Engineering a minibinder against a stress-response A/B barrel protein

A protein surface that mixes nonpolar side chains with charges of both signs poses a double problem. A binder must shield the nonpolar groups from water while finding partners for the polar groups it covers along with them. The target here, a stress-response A/B barrel domain-containing protein from Eubacteriales, presented such a surface, formed mostly by helices.

Target sequence: MIRHILFWKYTDAVKAQHQEAEALKFLQNSVATMRGRIDGLLCIEIGLNLAGGDYDLIFYAELRDEQALQCFQQHPLHAAHRERCKDLVTARLCGDVRVDTN

Starting binder, 74 residues: SSRAFRRFKERNPSSLPREERRVELEFLIENAAFFRRLFGGHFGDFLRFIAEAAEEFADDEELRRALRRLRRRQ

The predicted pose of the binder on its target:
Amino acid sequence: MIRHILFWKYTDAVKAQHQEAEALKFLQNSVATMRGRIDGLLCIEIGLNLAGGDYDLIFYAELRDEQALQCFQQHPLHAAHRERCKDLVTARLCGDVRVDTN
Amino acid sequence: SSRAFRRFKERNPSSLPREERRVELEFLIENAAFFRRLFGGHFGDFLRFIAEAAEEFADDEELRRALRRLRRRQ
């Protein structure tokens, strides 16, 4: 199993317009368009970084294996989600970790 | 903004399977208030795009009902 983890910051535009809550809800709705619709995508969420610090949002997904991760990243629904992100979040930090499922 | 609407128009979802196109259309309808703010003066063009896309799903009562609710709110 692969845990696919991204950290994001809101864009300056979102912060300047005080639209953080609306942007998060929109991105959560966008994530929901993928949930249960991509083979090998086991779960998917986006939420506030409760630890605080330099990043505002955490995206979390679990993929069956590395092939499923590649397919997810190339999937048309993921491409649509990525386009929705372009004006809302920035400063992408990505980590992928393999986890034994026992 | 006109940049956001231009990027929206440049995306071509017609190559997607029908189910994925239905999911995308439902998302656009249910989040129209956000797109009204994002697209500004191009929101009318956005609504025409939705109406045209919905013709493929004429047999989908939930989707058609959602579209009717959106139109009444305008």

Every structure and every judgment of binding below came from computation, not from experiment. Each mutant was compared with the parent, meaning the best design up to that point. The first parent, the starting binder, could not be placed on the target with confidence.

1. Predicted binding of the target after p.Glu24Gln deteriorated. This mutation in the binder's second helix exchanged a carboxylate for a neutral amide of nearly the same size. Neither parent nor mutant docked reliably, so no contact explained the loss, but removing the negative charge was evidently not enough to help.

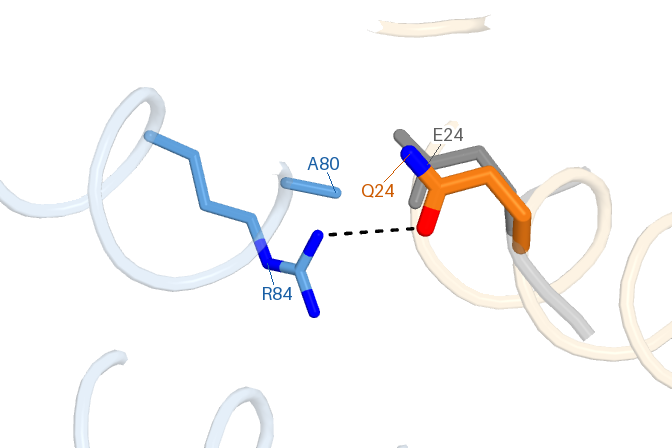
The p.Glu24Gln site is shown with the old side chain in gray, the new one in orange, and target Ala80 and Arg84 in blue. In every panel, a dashed line is a polar contact in that particular model; the discussion ignores those that don't recur across predictions.

2. In essence, p.Val23Tyr pushed predicted binding downward. A compact, branched side chain in helix 2 became a long aromatic one tipped with a hydroxyl. The ring may have been hard to accommodate, although the complex remained too uncertain to reveal a clash.

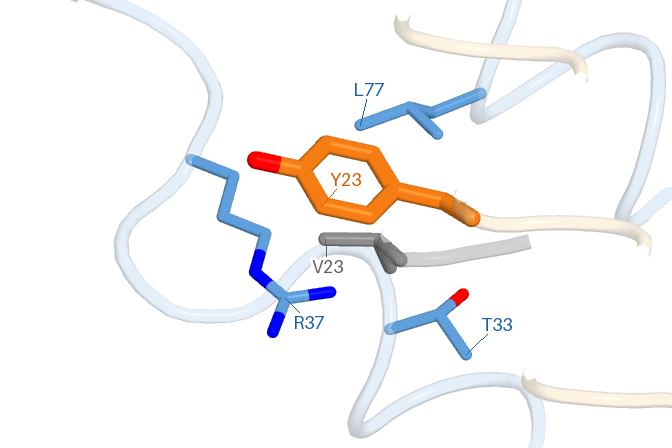
The p.Val23Tyr site is shown with target Thr33, Arg37 and Leu77.

3. For p.Val23Phe/p.Phe35Val, the computed verdict on binding was unfavorable. Helix 2 gained an aromatic ring at one position and lost one about three turns later, which preserved its composition but changed its contour. No dependable binding mode emerged, and the loss could not be assigned to either mutation.

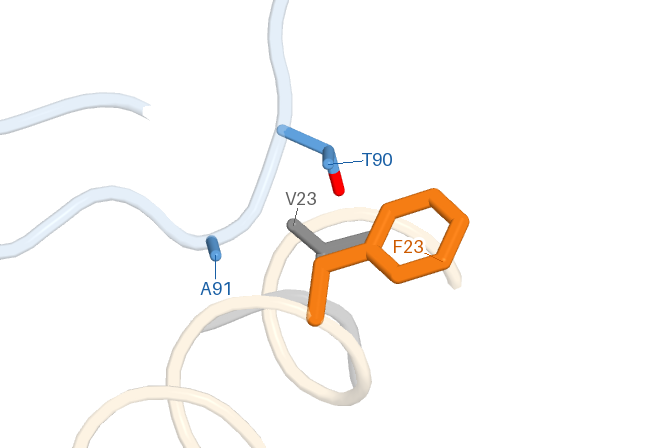
The p.Val23Phe site is shown with target Thr90 and Ala91, with the parent superimposed on the mutant's pose.

4. The binder was changed by p.Arg37Ser, and what followed for predicted binding was impairment. Serine removed both the positive charge and the long reach of this helix 2 residue, and it generally favors helices less than arginine does. Any of these differences might have mattered, but the docking was too uncertain to distinguish them.

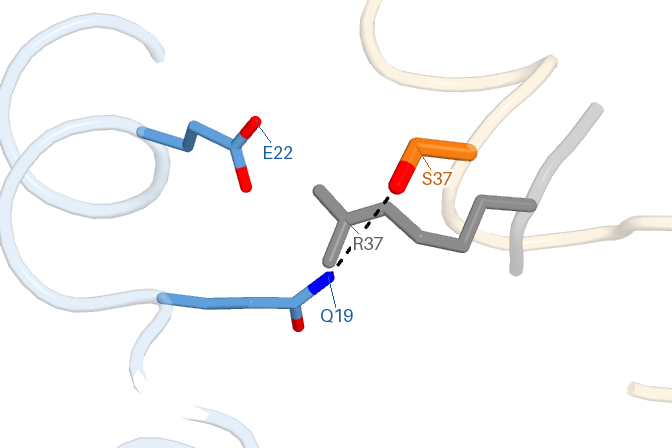
The p.Arg37Ser site is shown with target Gln19 and Glu22.

5. With p.Val23Glu applied, binding to the target was predicted to be reduced. Glutamate put a charge, which is costly to bury, in place of a small hydrocarbon group. The binder's placement stayed unresolved, but the losses with both tyrosine and glutamate suggested that position 23 preferred a compact, nonpolar residue.

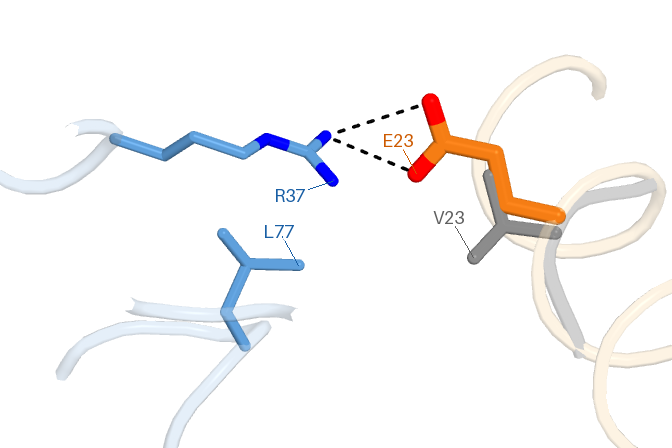
The p.Val23Glu site is shown with target Arg37 and Leu77, with the parent overlaid on the mutant's pose.

6. The bottom line on p.Glu20Gln/p.Glu24Pro was poorer modelled binding. Two negative charges were removed from the early part of helix 2. Proline lacks the backbone amide hydrogen used in helical hydrogen bonding and may have distorted this segment, but its effect was not isolated, and there were no trustworthy contacts to inspect.

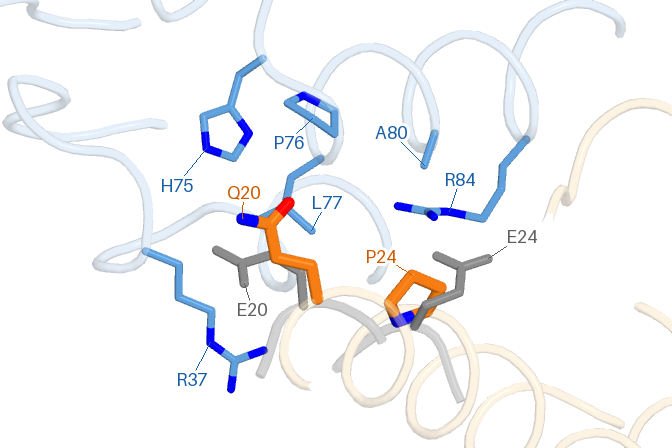
The p.Glu20Gln/p.Glu24Pro sites are shown with target Arg37, His75, Pro76, Leu77, Ala80 and Arg84.

7. Computed binding of the target after p.Phe27Gln weakened. Glutamine suits a helix well, but it replaced a broad hydrophobic ring in the middle of helix 2 with a flexible polar group. Loss of a packing surface was a plausible cause, inferred from chemistry because neither design settled convincingly on the target.

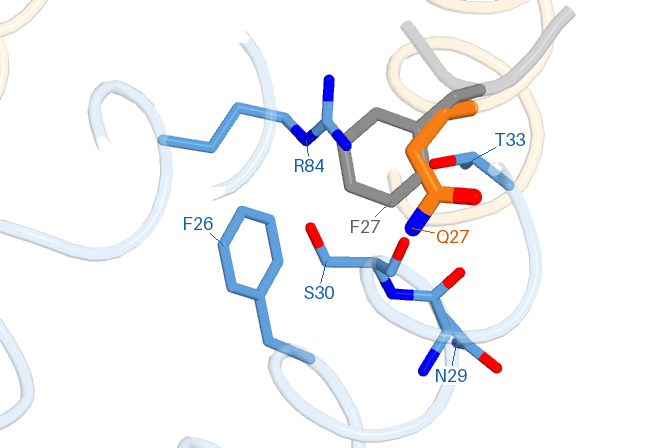
The p.Phe27Gln site is shown with target Phe26, Asn29, Ser30, Thr33 and Arg84.

8. Put simply, p.Arg7Pro/p.Arg11Asn drove expected binding down. The binder's first helix lost two positive charges and acquired a residue that tends to break helices. Either altered charge or a disturbed backbone could have been responsible, and the still ambiguous complex did not decide between them.

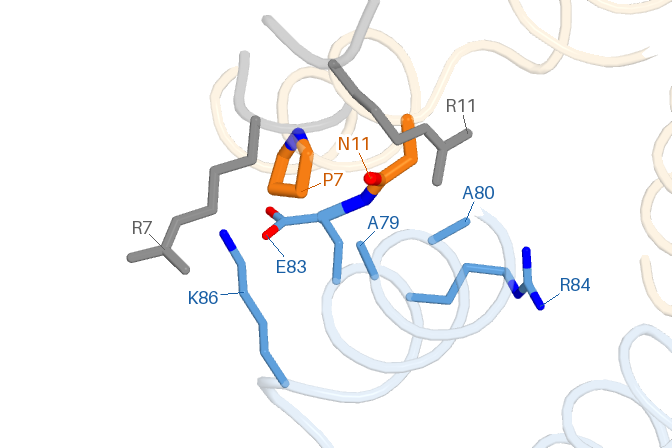
The p.Arg7Pro/p.Arg11Asn sites are shown with target Ala79, Ala80, Glu83, Arg84 and Lys86.

9. On p.Asn31Asp, the predicted binding verdict was unfavorable. Aspartate kept the shape of this helix 2 side chain, but added a negative charge and gave up the ability to donate a hydrogen bond. Although no reliable contacts were available, the comparison pointed to the value of the neutral amide.

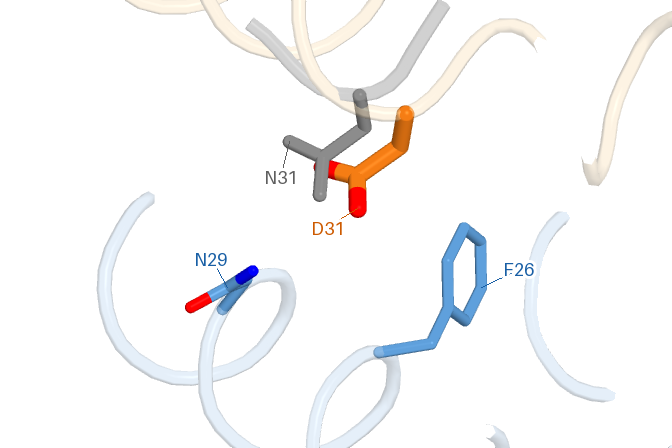
The p.Asn31Asp site is shown with target Phe26 and Asn29.

10. The binder received p.Arg7Phe/p.Arg37Glu, and the consequence for modelled binding was impairment. An aromatic ring replaced a charge in helix 1, while a charge in helix 2 was reversed. The mutant found no well-defined position on the target. Its decline agreed with the earlier cost of losing binder Arg37, though the mutation at position 7 could also have contributed.

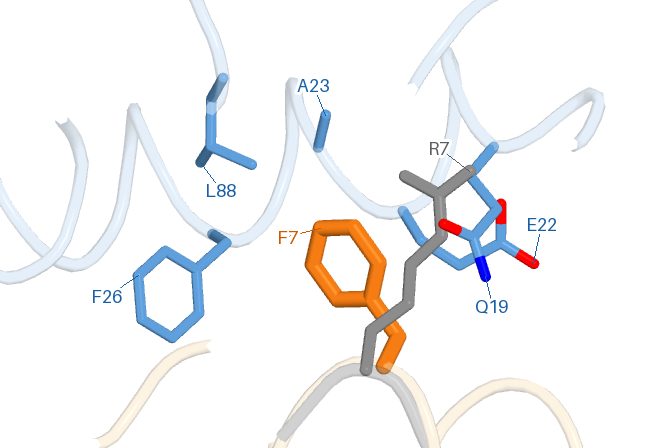
The p.Arg7Phe site is shown with target Gln19, Glu22, Ala23, Phe26 and Leu88, with the parent superimposed on the mutant's pose.

11. With p.Phe34Val in place, binding was expected to be reduced. This helix 2 position stayed hydrophobic, but valine offers less surface and its branching near the backbone is less suited to a helix. The docking again gave no firm explanation, yet nonpolar character alone appeared insufficient.

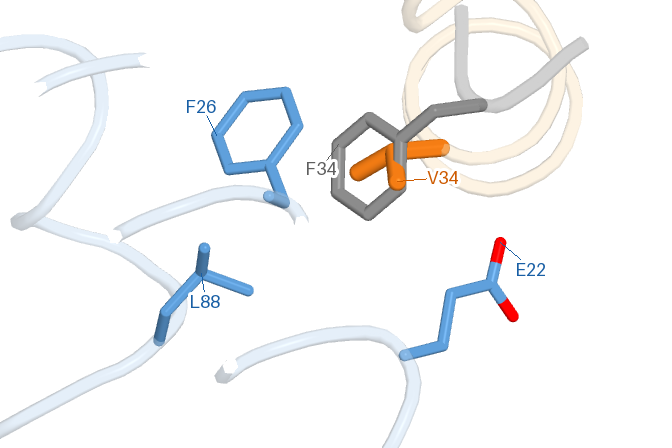
The p.Phe34Val site is shown with target Glu22, Phe26 and Leu88.

12. The net result of p.Phe34Val/p.Arg37Thr was poorer predicted binding. Two large side chains on neighboring turns of helix 2 became short, branched ones, and the complex remained ill defined. Because p.Phe34Val had already been unfavorable alone, this mutant said little about threonine itself.

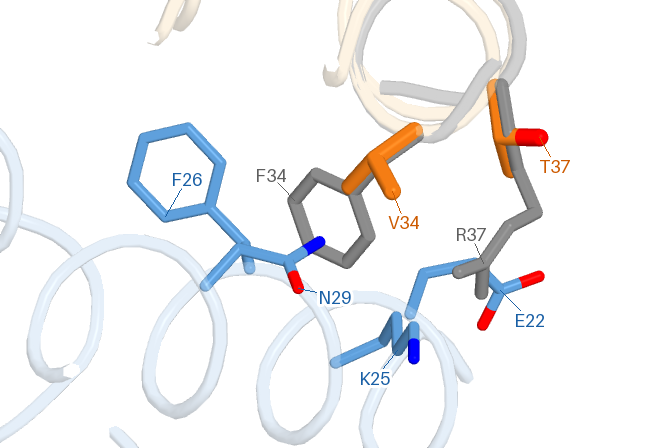
The p.Phe34Val/p.Arg37Thr sites are shown with target Glu22, Lys25, Phe26 and Asn29, with the parent overlaid on the mutant's pose.

13. Modelled binding of the target after p.Glu24Ser declined. Serine offered a short, neutral group capable of hydrogen bonding, but produced no credible docking arrangement. As with glutamine, merely making this helix 2 position uncharged and polar did not help, and the starting binder remained the parent.

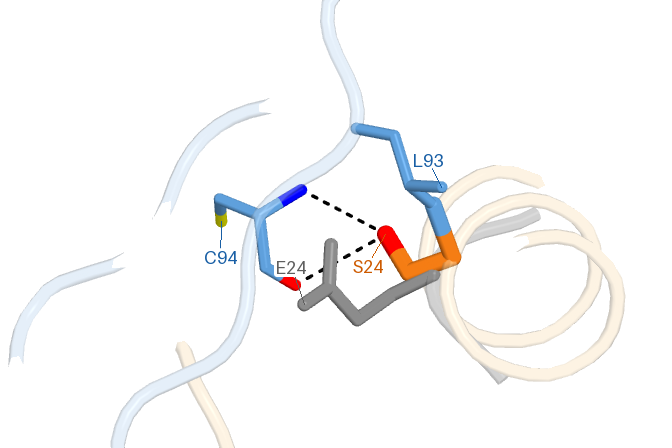
The p.Glu24Ser site is shown with target Leu93 and Cys94, with the parent superimposed on the mutant's pose.

14. In essence, p.Glu24His pushed predicted binding sharply upward. The binder now took up a defined position, in which its His24 formed a hydrogen bond with target Arg84. An unprotonated imidazole nitrogen can accept such a bond from arginine. Glutamate, glutamine and serine can also accept hydrogen bonds, so the advantage probably lay in the particular reach and shape of the flat ring. Simple charge pairing would have favored the original glutamate. This mutant became the parent.

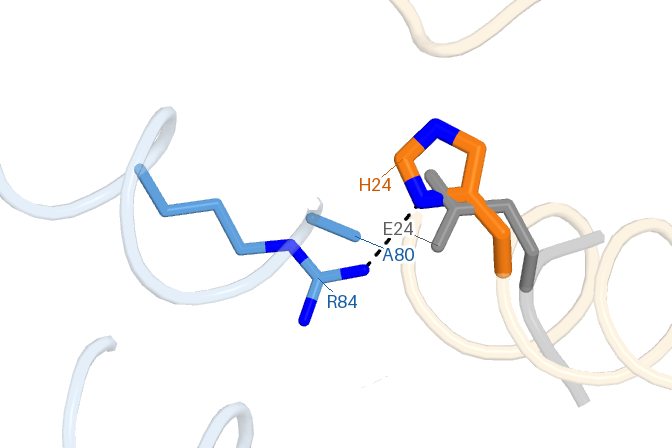
The p.Glu24His site is shown with target Ala80 and Arg84.

15. For p.Leu16Met/p.Leu38Arg, the computed verdict on binding was favorable. In the loop between the binder's first two helices, Met16 rested against target Pro76, as leucine had, preserving a nonpolar contact. In helix 2, Leu38 had made no persistent contact with the target, whereas Arg38 formed a salt bridge with target Asp87. The new charge pair was a plausible source of the gain, but neither mutation was tested alone. Both were carried forward with His24.

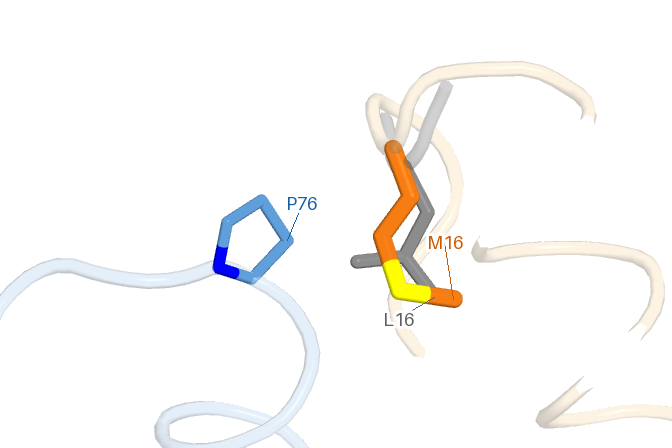
The p.Leu16Met site is shown with target Pro76.

16. The binder was altered by p.Phe35Tyr, and what followed for predicted binding was enhancement. Both the old and the new ring in helix 2 lay against target Phe26, so aromatic packing survived the addition of a hydroxyl. Elsewhere, binder Glu20 gained a contact with target Pro76. The helix may have seated itself a little differently, but the contacts at position 35 did not themselves explain the gain. This mutant became the parent.

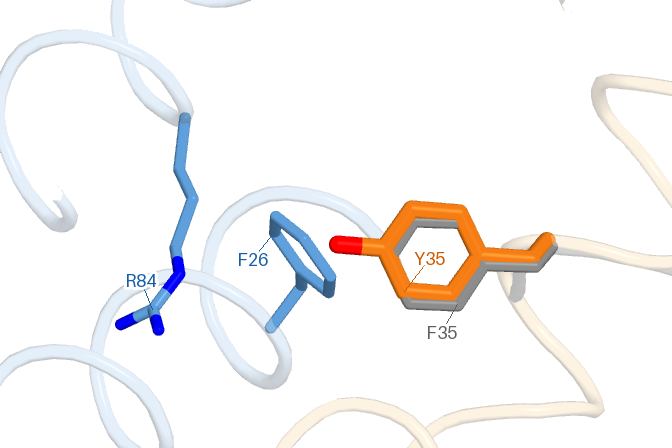
The p.Phe35Tyr site is shown with target Phe26 and Arg84.

17. With p.Arg37Lys applied, binding to the target was predicted to be roughly maintained. Lysine at this helix 2 position formed a salt bridge with target Glu22, just as arginine had. Set beside the loss with serine in the starting binder, this suggested that a long, positively charged side chain mattered more than the particular charged group. The parent was retained, with its Arg37.

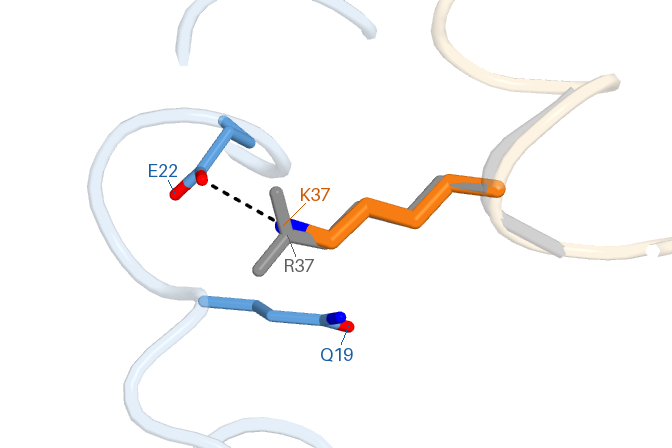
The p.Arg37Lys site is shown with target Gln19 and Glu22.

The best design overall was mutant 16, which carried p.Leu16Met/p.Glu24His/p.Phe35Tyr/p.Leu38Arg. Its predicted binding was far better than that of the starting binder, and its interface was modelled with confidence.

Final sequence: SSRAFRRFKERNPSSMPREERRVHLEFLIENAAFYRRRFGGHFGDFLRFIAEAAEEFADDEELRRALRRLRRRQ

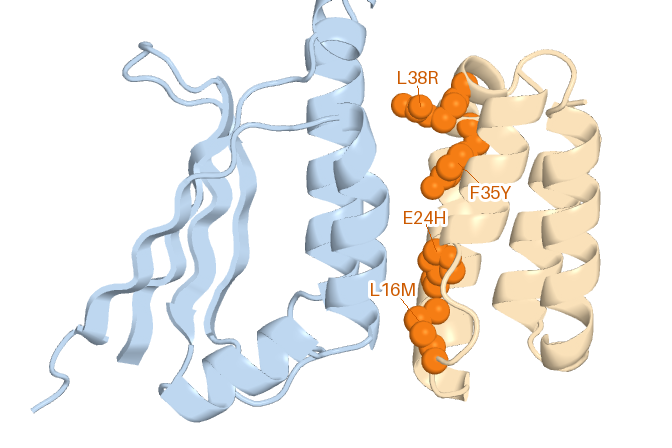
The whole final complex is shown with the target in pale blue, the binder in pale orange, and the side chains that differ from the start as orange spheres.

The predictions favored a binder that presented helix 2 to the target's helical surface, with histidine at position 24 hydrogen bonding to target Arg84. Aromatic residues supplied much of the packing. Binder Phe27 lay against target Phe26, Asn29, Ser30, Thr33 and Arg84, while binder Phe34 met target Glu22, Phe26 and Leu88. Tyrosine was preferred to phenylalanine at position 35, also beside target Phe26. Among these rings, the neutral amide of binder Asn31 hydrogen bonded to target Asn29. Earlier in the helix, the compact binder Val23 fitted against target Thr33, Arg37 and Leu77, and binder Glu20 touched target His75, Pro76 and Leu77.

Around this core, the favored design used nonpolar loop residues, with binder Pro13 against target Ala80 and binder Met16 and Pro17 against target Pro76. Long basic side chains met the target's acids: arginine or lysine at binder position 37 paired with target Glu22, and binder Arg11 paired with target Asp87. The salt bridge from binder Arg38 seen in mutant 15 was not among the final contacts, so its lasting role was less certain.

The substitutions to avoid were all judged in the poorly docked starting binder, which made their causes tentative. There the predictions disfavored bulk or negative charge at position 23, glutamine or serine at 24, loss of the ring at 27 or 34, an acid at 31, loss of the positive charge at 37, and both mutants that put proline into a helix.